The target is a SUKH-4 family immunity protein from Streptomyces, or possibly one domain of it.

Target sequence: MIFDITRDGLARVFGTDGVRPLPRAAVDAAGITGGTARFLTGTGLPHNDFVSFPDLTAPGASFQSLSAPGLADTWNLPDTADRWVFLGNFEISALVLDPATGVIHQLAEGIMQAVPLHRDVSSLTATIVRLTELIRTLPEDIEDDDEALEHLEHTLDTFKQAITQRDPLPFASENSEWREIITAIGAGMWRH

Starting minibinder: MEELAEKLKEELERNPFFEEVRRLDARVKGDNIRVYLLFRGEPGDPDPFKAARVIVTDDGVRVKRIKNVSDEQAEEIGENVAEVVERVRSE

Backbone model:
């Protein structure tokens, strides 16, 4: 894992009820191994405002495969996508996990292609955590304060640079939904 | 005023000019309504998105260009928001 994220660290940001380790059975059935499996079952994923993660705690719940009927007909995906699973959703785009590499891709609706978005789940989670913490510092009236918005723009640039130093993927593509979310935040459009 | 802002948002979302807007919101601010618009930018731009804020007053609309919006785009945005505002207020 390229970011050092602990379950206690997540619980401090999201509360203990807001952090959900995934069931070992679901992770194993999806072919997820190694550091990715240890992260998903041990550290867990946060309930957050950017990415909805499926509730896999129900009896018989499993990751949804990309090899399901209908999907491959409309998307231009690499051959390896047969093994990928749905991990979560932005507002617009789905996030998919490659169990063999740990890489997370965004299914970019505008181009009907998968875009690599995070090198691993720790990068996804670190981005969620740091952006959540950043938003919590913002006053309700920030859109009325041009100087505060200008400072926010620089803060967001620093945030992007800090993530990019460890993971070059999240903000590289013009199709990255993170870039849209960050633009909305910087314009004062994000609701707390 | 909150009801007016909600109605304005709904009618703007139905307007063909705003069909390709990625995010649209309308909020009450004091005696005014502020409309927030996020658009996709032109190919090759270092920033893939454009943003504008429209201030809706009793007397009309004023467009503030937030990011990568040309004078011509701002004029079109203002004209189209003003048209919807007039229609919503007459109902």
């Amino acid at each position: 894992m390229i970011f050092d994220i602990t379950r206690d660290g997540l619980a401090r940001v999201f509360g203990t009820d807001g952090v959900r380790p995934l069931p070992r059975a679901a992770v194993d059935a999806a072919g997820i191994t190694g550091g990715t499996a240890r992260f998903l079952t041990g550290t867990g994923l946060p309930h957050n405002d950017f990415v909805s993660f499926p509730d896999l705690t129900a009896p018989g719940a499993s990751f949804q495969s990309l090899s399901a009927p209908g999907l491959a007909d409309t998307w231009n995906l690499p051959d390896t996508a047969d093994r990928w699973v749905f991990l979560g959703n932005f507002e617009i785009s789905a996030l998919v996990l490659d169990p063999a590499t740990g890489v997370i891709h965004q299914l970019a609706e505008g181009i009907m292609q998968a875009v690599p978005l995070h090198r691993d789940v720790s990068s996804l989670t670190a981005t969620i955590v740091r952006l959540t913490e950043l938003i919590r510092t913002l006053p309700e009236d920030i859109e009325d304060d041009d100087e505060a918005l200008e400072h926010l723009e620089h803060t967001l640039d620093t945030f992007k640079q800090a993530i990019t130093q460890r993971d070059p993927l999240p903000f590289a593509s013009e199709n990255s939904e993170w870039r849209e979310i960050i633009t909305a935040i910087g314009a004062g459009m994000w609701r707390h | 005023m909150e009801e007016l802002a909600e109605k304005l948002k709904e009618e703007l979302e139905r307007n063909p000019f705003f069909e390709e807007v990625r995010r649209l919101d309308a909020r009450v601010k004091g005696d005014n309504i502020r409309v927030y618009l996020l658009f996709r930018g032109e190919p090759g731009d270092p920033d893939p998105f454009k943003a504008a804020r429209v201030i809706v007053t009793d007397d009309g609309v004023r467009v503030k260009r937030i990011k990568n919006v040309s004078d011509e785009q701002a004029e079109e945005i203002g004209e189209n928001v003003a048209e919807v505002v007039e229609r919503v207020r007459s109902e």

Every structure and every effect on binding described here is a computational prediction, not a measurement.

The first design is R27N/K29E/L37Y/F49Y. In the starting binder, R27 hydrogen-bonds to the backbone of target M189, and L37 grazes the same residue. K29 forms a salt bridge with target D141, and F49 rests against the target's R179, E180 and T183. This variant is predicted to be a weaker binder than the starting design, which stays in place. It has no reliable bound structure to inspect. Turning K29 negative beside an aspartate could well be repulsive, but the other changes may contribute.

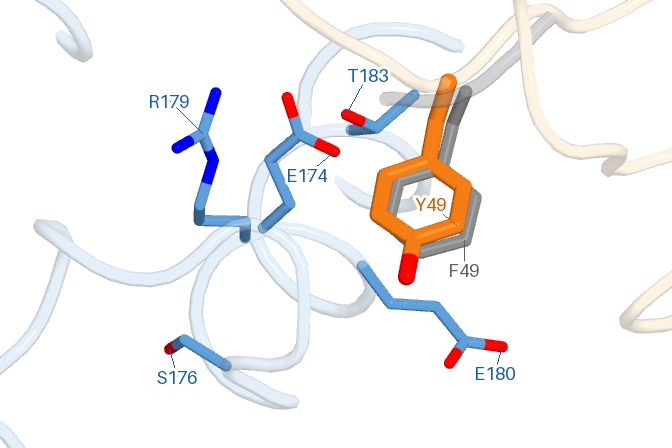
Binder change F49Y near target R179, E180 and T183, with the old side chain in gray, the new one in orange and target residues in blue. Throughout, dashed lines are the polar contacts of just the one model drawn; a bond that most other predictions lack is treated as absent in the text.

Next comes D47E/I66L/E79R/S90A. The binder's D47, in a loop, brushes target R179 and T183, while I66, on strand 4, sits against target A187. E79 and S90 lie in helix 2, without lasting target contacts. The interface is predicted to be more stable, and all four changes carry forward. L66 still covers A187, and E47 only skims R179. Leucine may fit that small nonpolar spot better, but such similar contacts do little to explain the gain.

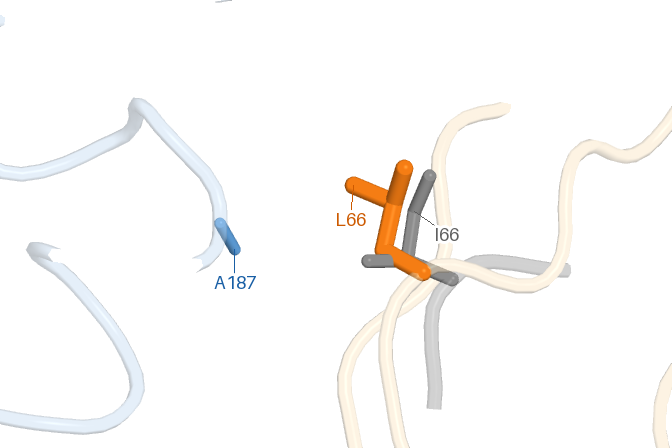
Binder change I66L beside target A187.

E20D/Q73E alters a loop residue and a helix 2 residue of the binder, neither in regular contact with the target. In the model this makes for a better binder, and it becomes the best design so far. The new residues also stay clear of the interface, but binder K67 now leans on target A187. Any benefit is presumably indirect.

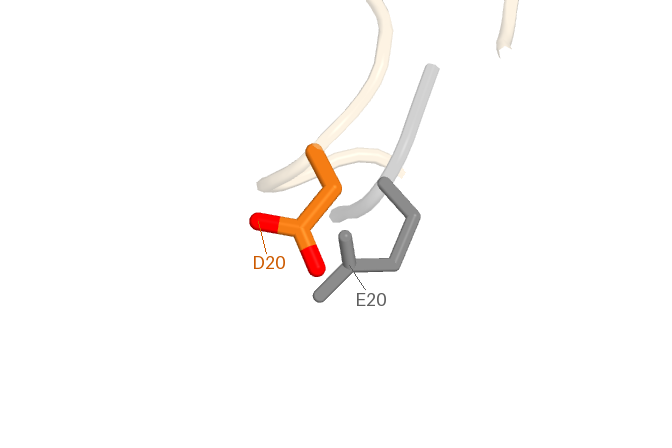
Binder change E20D, with no target residue near enough to draw.

R23Y replaces an arginine on the binder's strand 1 that pairs with target E91. Modeling suggests that the binder gains affinity, and the tyrosine is kept. Y23 lies against target M189, while the E91 salt bridge goes, as does one between binder R53 and target D144. Aromatic rings pack well against methionine, and that contact is probably worth more here than an ion pair competing with water.

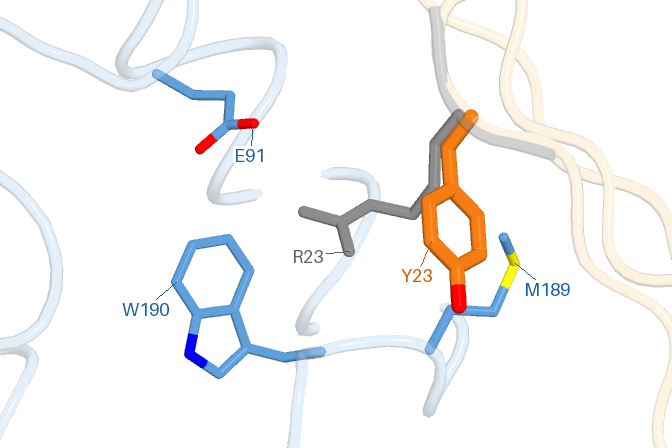
Binder change R23Y with target E91, M189 and W190.

V69I adds a carbon to a binder loop residue that has no persistent target contact. The predicted affinity is lower than that of the best design so far, so valine stays. I69 does not engage the target either, but nearby K67 loses its packing on target G186 and A187. The extra bulk may nudge the end of strand 4 out of place.

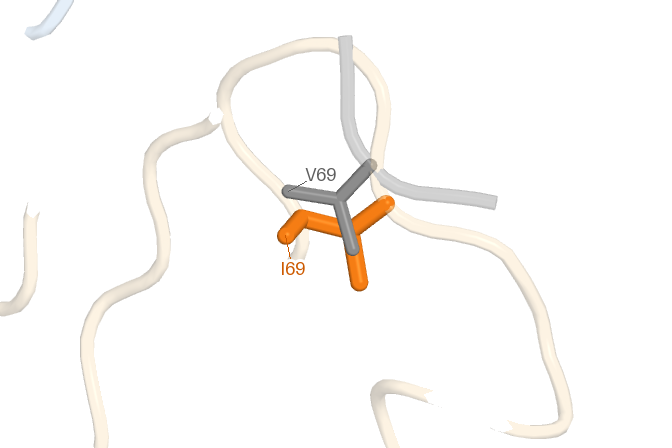
Binder change V69I, with no target residue within drawing range.

In N15H/K50A, the binder's N15 is a loop residue with no settled target contact, and K50, on strand 3, just reaches target T183. The variant is predicted to be a much weaker binder and is set aside. Neither new residue holds on to the target. Binder G44 loses its backbone hydrogen bond to target E174, and K67 comes away from G186 and A187. This suggests a subtle shift in how the binder sits, without showing which change causes it.

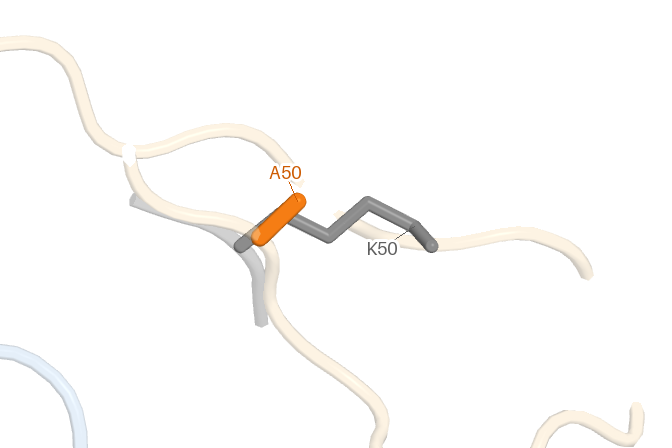
Binder change K50A, with no target residue close enough to show.

L38Y/P46R/E47D/L66D involves the binder's L38, on strand 2, which packs against target E180 and T183, and L66, which covers target A187. In the loop, the P46 backbone hydrogen-bonds to target R179, and E47 lightly touches it. The modeled interface is far less stable, and the changes are dropped. No dependable binding mode emerges. Tyrosine may crowd the target helix, and aspartate at 66 would put a charge on a nonpolar patch.

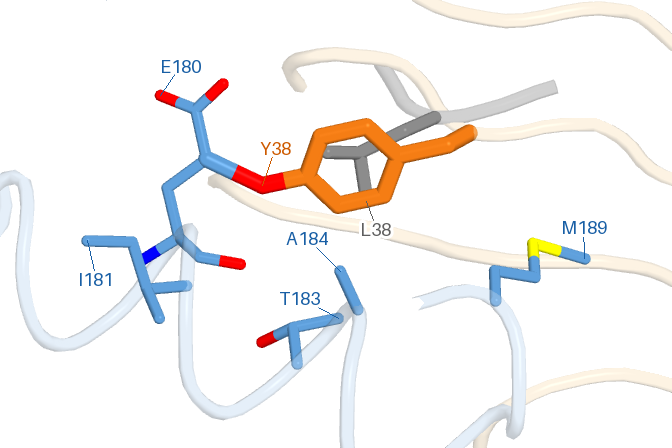
Binder change L38Y among target E180, T183, A184 and M189.

L37I/F49Y alters the binder's L37, at the fringe of target M189, and F49, which lies across target R179, E180 and T183. Against the target, this is predicted to make a much worse binder, so neither change stays. Both new residues keep the old contacts, and binder E47 gains a salt bridge with R179. However, binder R40 and P46 lose hydrogen bonds to target E174 and R179 respectively, and R53 loses its salt bridge with target E143. The added hydroxyl or the branched isoleucine may disturb the fit of its neighbors.

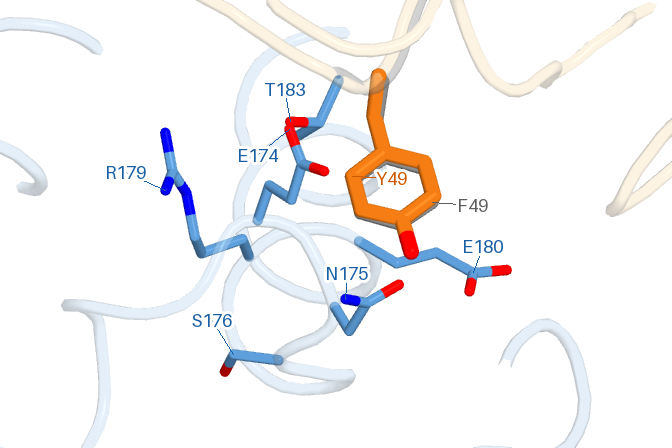
Binder change F49Y with target E174, R179, E180 and T183.

The next design is N32Q/G41A/D45A/K50A. The binder's N32 and G41 have no consistent target partners, while D45 and K50 graze target E174 and T183 respectively. Modeling suggests a gain in affinity, making this the best design so far. A45 leaves E174, and A50 still brushes T183. Binder E47 forms a salt bridge with target R179, while G44 and P46 give up their backbone hydrogen bonds. Removing a negative charge near E174 may help, as may stiffening the loop with alanine. K50A is evidently tolerated here, which casts suspicion on N15H in the earlier pair.

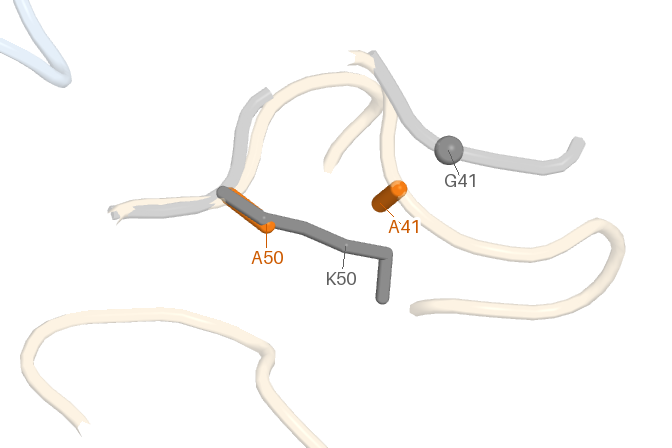
Binder changes K50A and G41A, with no target residue near enough to draw.

R22K/K29R swaps the identities of two basic residues on the binder's strand 1. R22 both packs and pairs with target E180, and K29 bridges target D141 and D144. The computed affinity is far lower, and the swap is not kept. K22 still lies against E180 but forms no salt bridge, and R29 trades D141 for E143. Binder R34 and Y36 lose their polar bonds to E143, and R40 loses its hydrogen bond to target N175. R29 may be competing with its neighbors, so side-chain shape seems to matter even when charge is conserved.

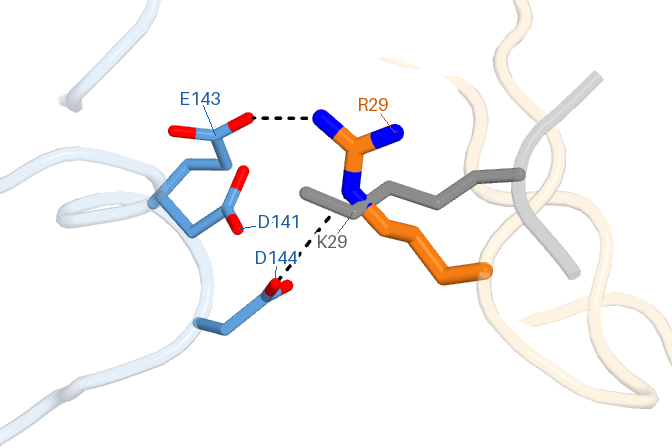
Binder change K29R facing target D141, E143 and D144.

R34K changes an arginine on the binder's strand 2 that forms salt bridges with target E143 and D144. This variant is predicted to bind more weakly than the best design so far, and arginine is retained. K34 keeps both partners, but binder K29 loses D141 and D144. Arginine's broad guanidinium group may hold this acidic stretch in a shape that K29 can also reach.

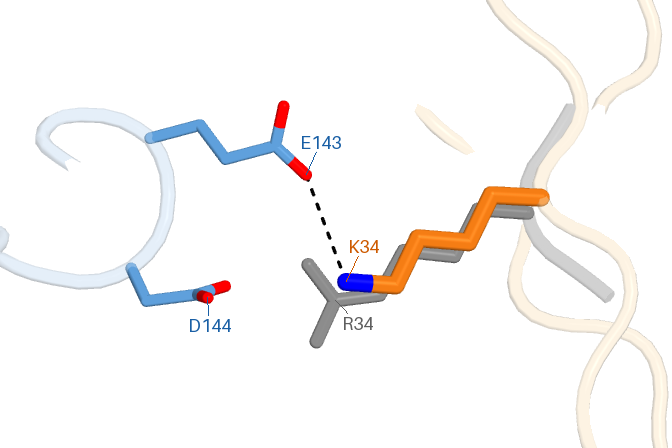
Binder change R34K facing target E143 and D144.

K29Q/R40H replaces the binder lysine that pairs with target D141 and D144, and the arginine that hydrogen-bonds to target N175. The predicted interface is much less stable, so both changes are discarded. Q29 only skims E143 and D144, and H40 makes no lasting contact, although binder R53 picks up D144. Losing positive charge against so acidic a surface is a likely cause.

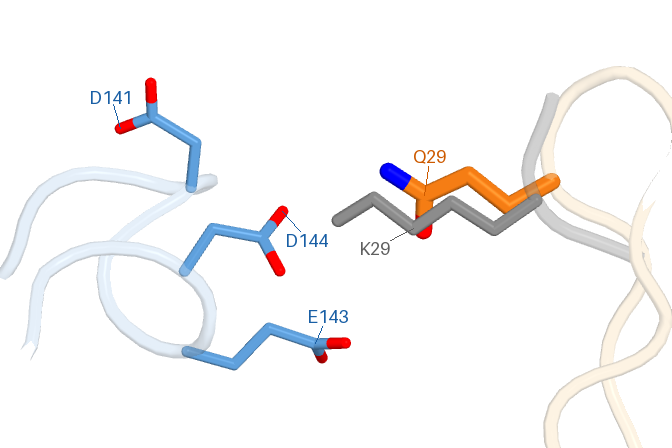
Binder change K29Q near target D141, E143 and D144.

L38T/P48S/F49R/R53F alters the middle of the binding face. The binder's L38, P48 and F49 together cover target E174, R179, E180 and T183, while R53 holds target E143 by both side chain and backbone. The model makes this a far worse binder, and it goes no further. It docks differently, with T38 on target M189, S48 hydrogen-bonded to D141, R49 at E143 and D144, and F53 on I92. Making the nonpolar cluster polar probably removes what fixes the original orientation.

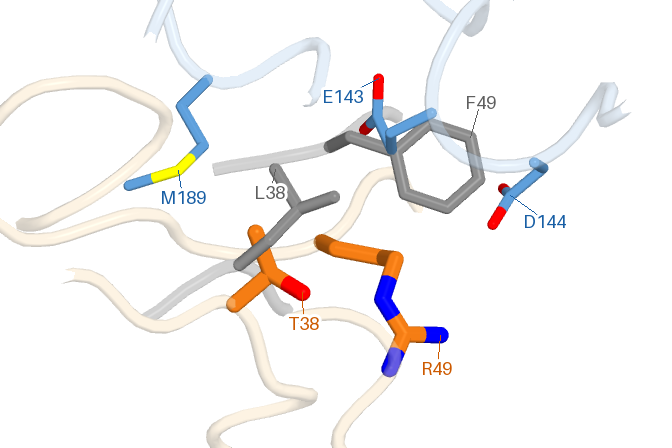
Binder changes F49R and L38T with target E143, D144 and M189, the two binders superimposed.

In Y23F/K29A/L37F/K67Y, the binder's Y23 packs against target M189 and L37 grazes it, while K29 pairs with D141 and D144. K67 pairs with target E153 and lays its chain along T183, G186 and A187. Modeling suggests a large loss of affinity, and the best design so far stands. The bound position is too uncertain to read, but neither alanine nor tyrosine could replace the lysines' salt bridges.

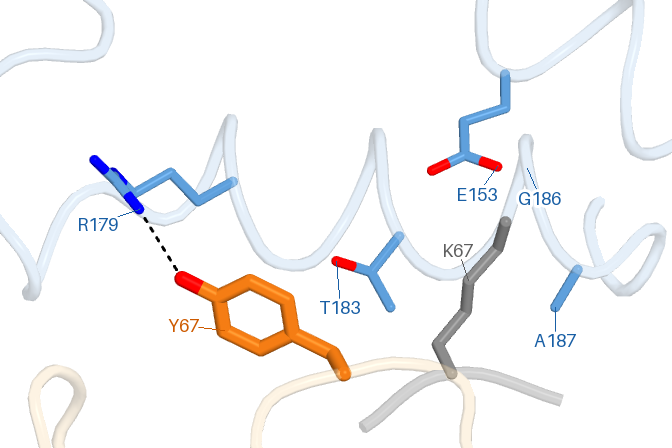
Binder change K67Y with target E153, T183, G186 and A187.

L37S/L38S/R53M/L66I involves the binder's L37 at the edge of target M189, L38 on E180 and T183, R53 on E143, and L66 on A187 and M189. The predicted affinity is much lower, and nothing carries forward. Again no trustworthy complex forms. The serines strip nonpolar bulk from strand 2, perhaps weakening the fold too, and methionine cannot pair with E143.

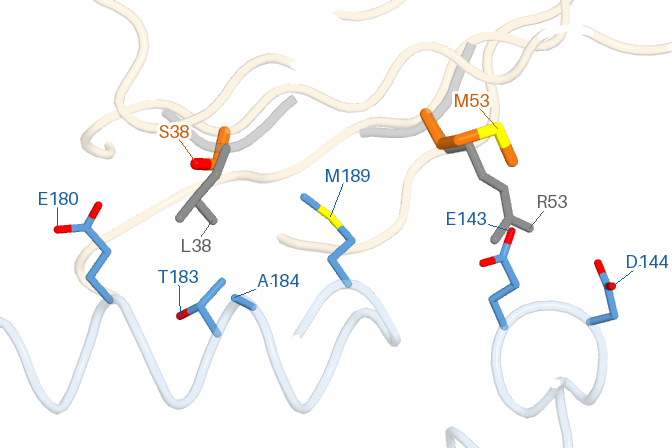
Binder changes L38S and R53M with target E143, E180 and T183, the two binders superimposed.

Y23R/A26V/E47D/F49Y alters the binder's Y23 on target M189, E47 paired with R179, and F49 on R179, E180 and T183. A26 has no regular target contact. The variant is predicted to be a weaker binder and is not adopted. R23 pairs with target E91 and E180, D47 and Y49 keep the old contacts, and V26 makes none. Binder R27 and L38 gain contact with M189, but L66 leaves it, R40 releases N175 and K67 lifts off T183. The result fits the earlier preference for tyrosine at 23, though F49Y may also contribute.

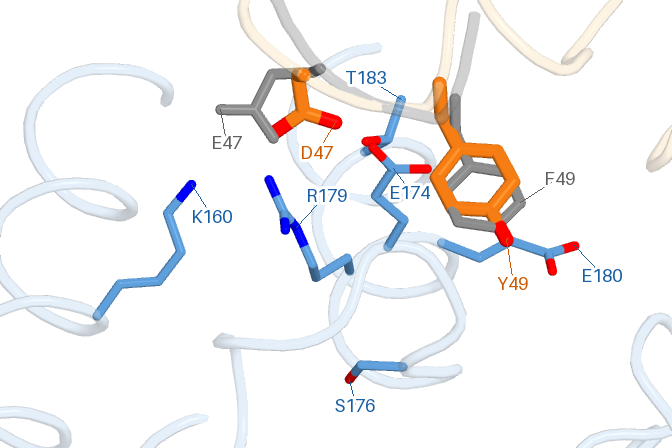
Binder changes F49Y and E47D with target E174, R179, E180 and T183.

The best design overall is therefore the one completed by N32Q/G41A/D45A/K50A, which also carries D47E/I66L/E79R/S90A, E20D/Q73E and R23Y. It is predicted to bind far better than the start, through a confidently modeled interface.

Final sequence: MEELAEKLKEELERNPFFEDVRYLDARVKGDQIRVYLLFRAEPGAPEPFAAARVIVTDDGVRVKRLKNVSDEEAEEIGRNVAEVVERVRAE

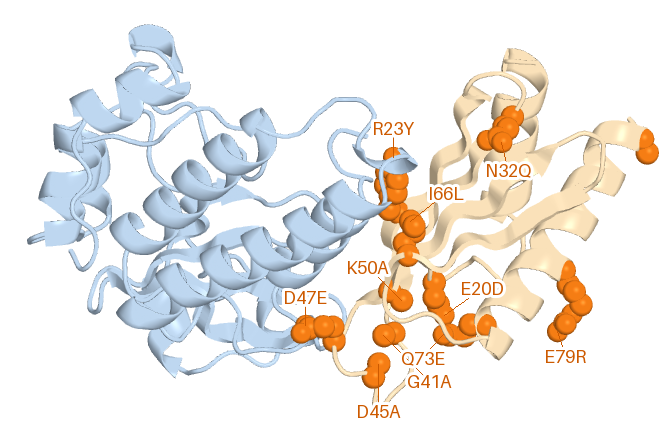
The final complex, with the target in pale blue, the binder in pale orange and side chains that differ from the start as orange spheres.

For this target, the predictions favor a nonpolar center flanked by precisely placed positive charges. Binder L38, P48 and F49 cover the target surface around R179, E180 and T183, L66 covers A187 and M189, and Y23 and Y36 also lie on M189. Binder K29, R34 and R53, helped by Y36, engage the acidic D141, E143 and D144. Binder R22, K64 and K67 pair with target E180, D146 and E153 respectively, R40 reaches N175, and E47 meets the positive R179.

The clearest preferences, each tested alone, are tyrosine over arginine at 23, arginine over lysine at 34, and valine over isoleucine at 69. The models also argue against removing the basic residues, making the center polar, or assuming that lysine and arginine are interchangeable. Every design that alters K29, L37, L38 or F49 is predicted to bind less well, although those changes always come with others and their individual costs remain uncertain.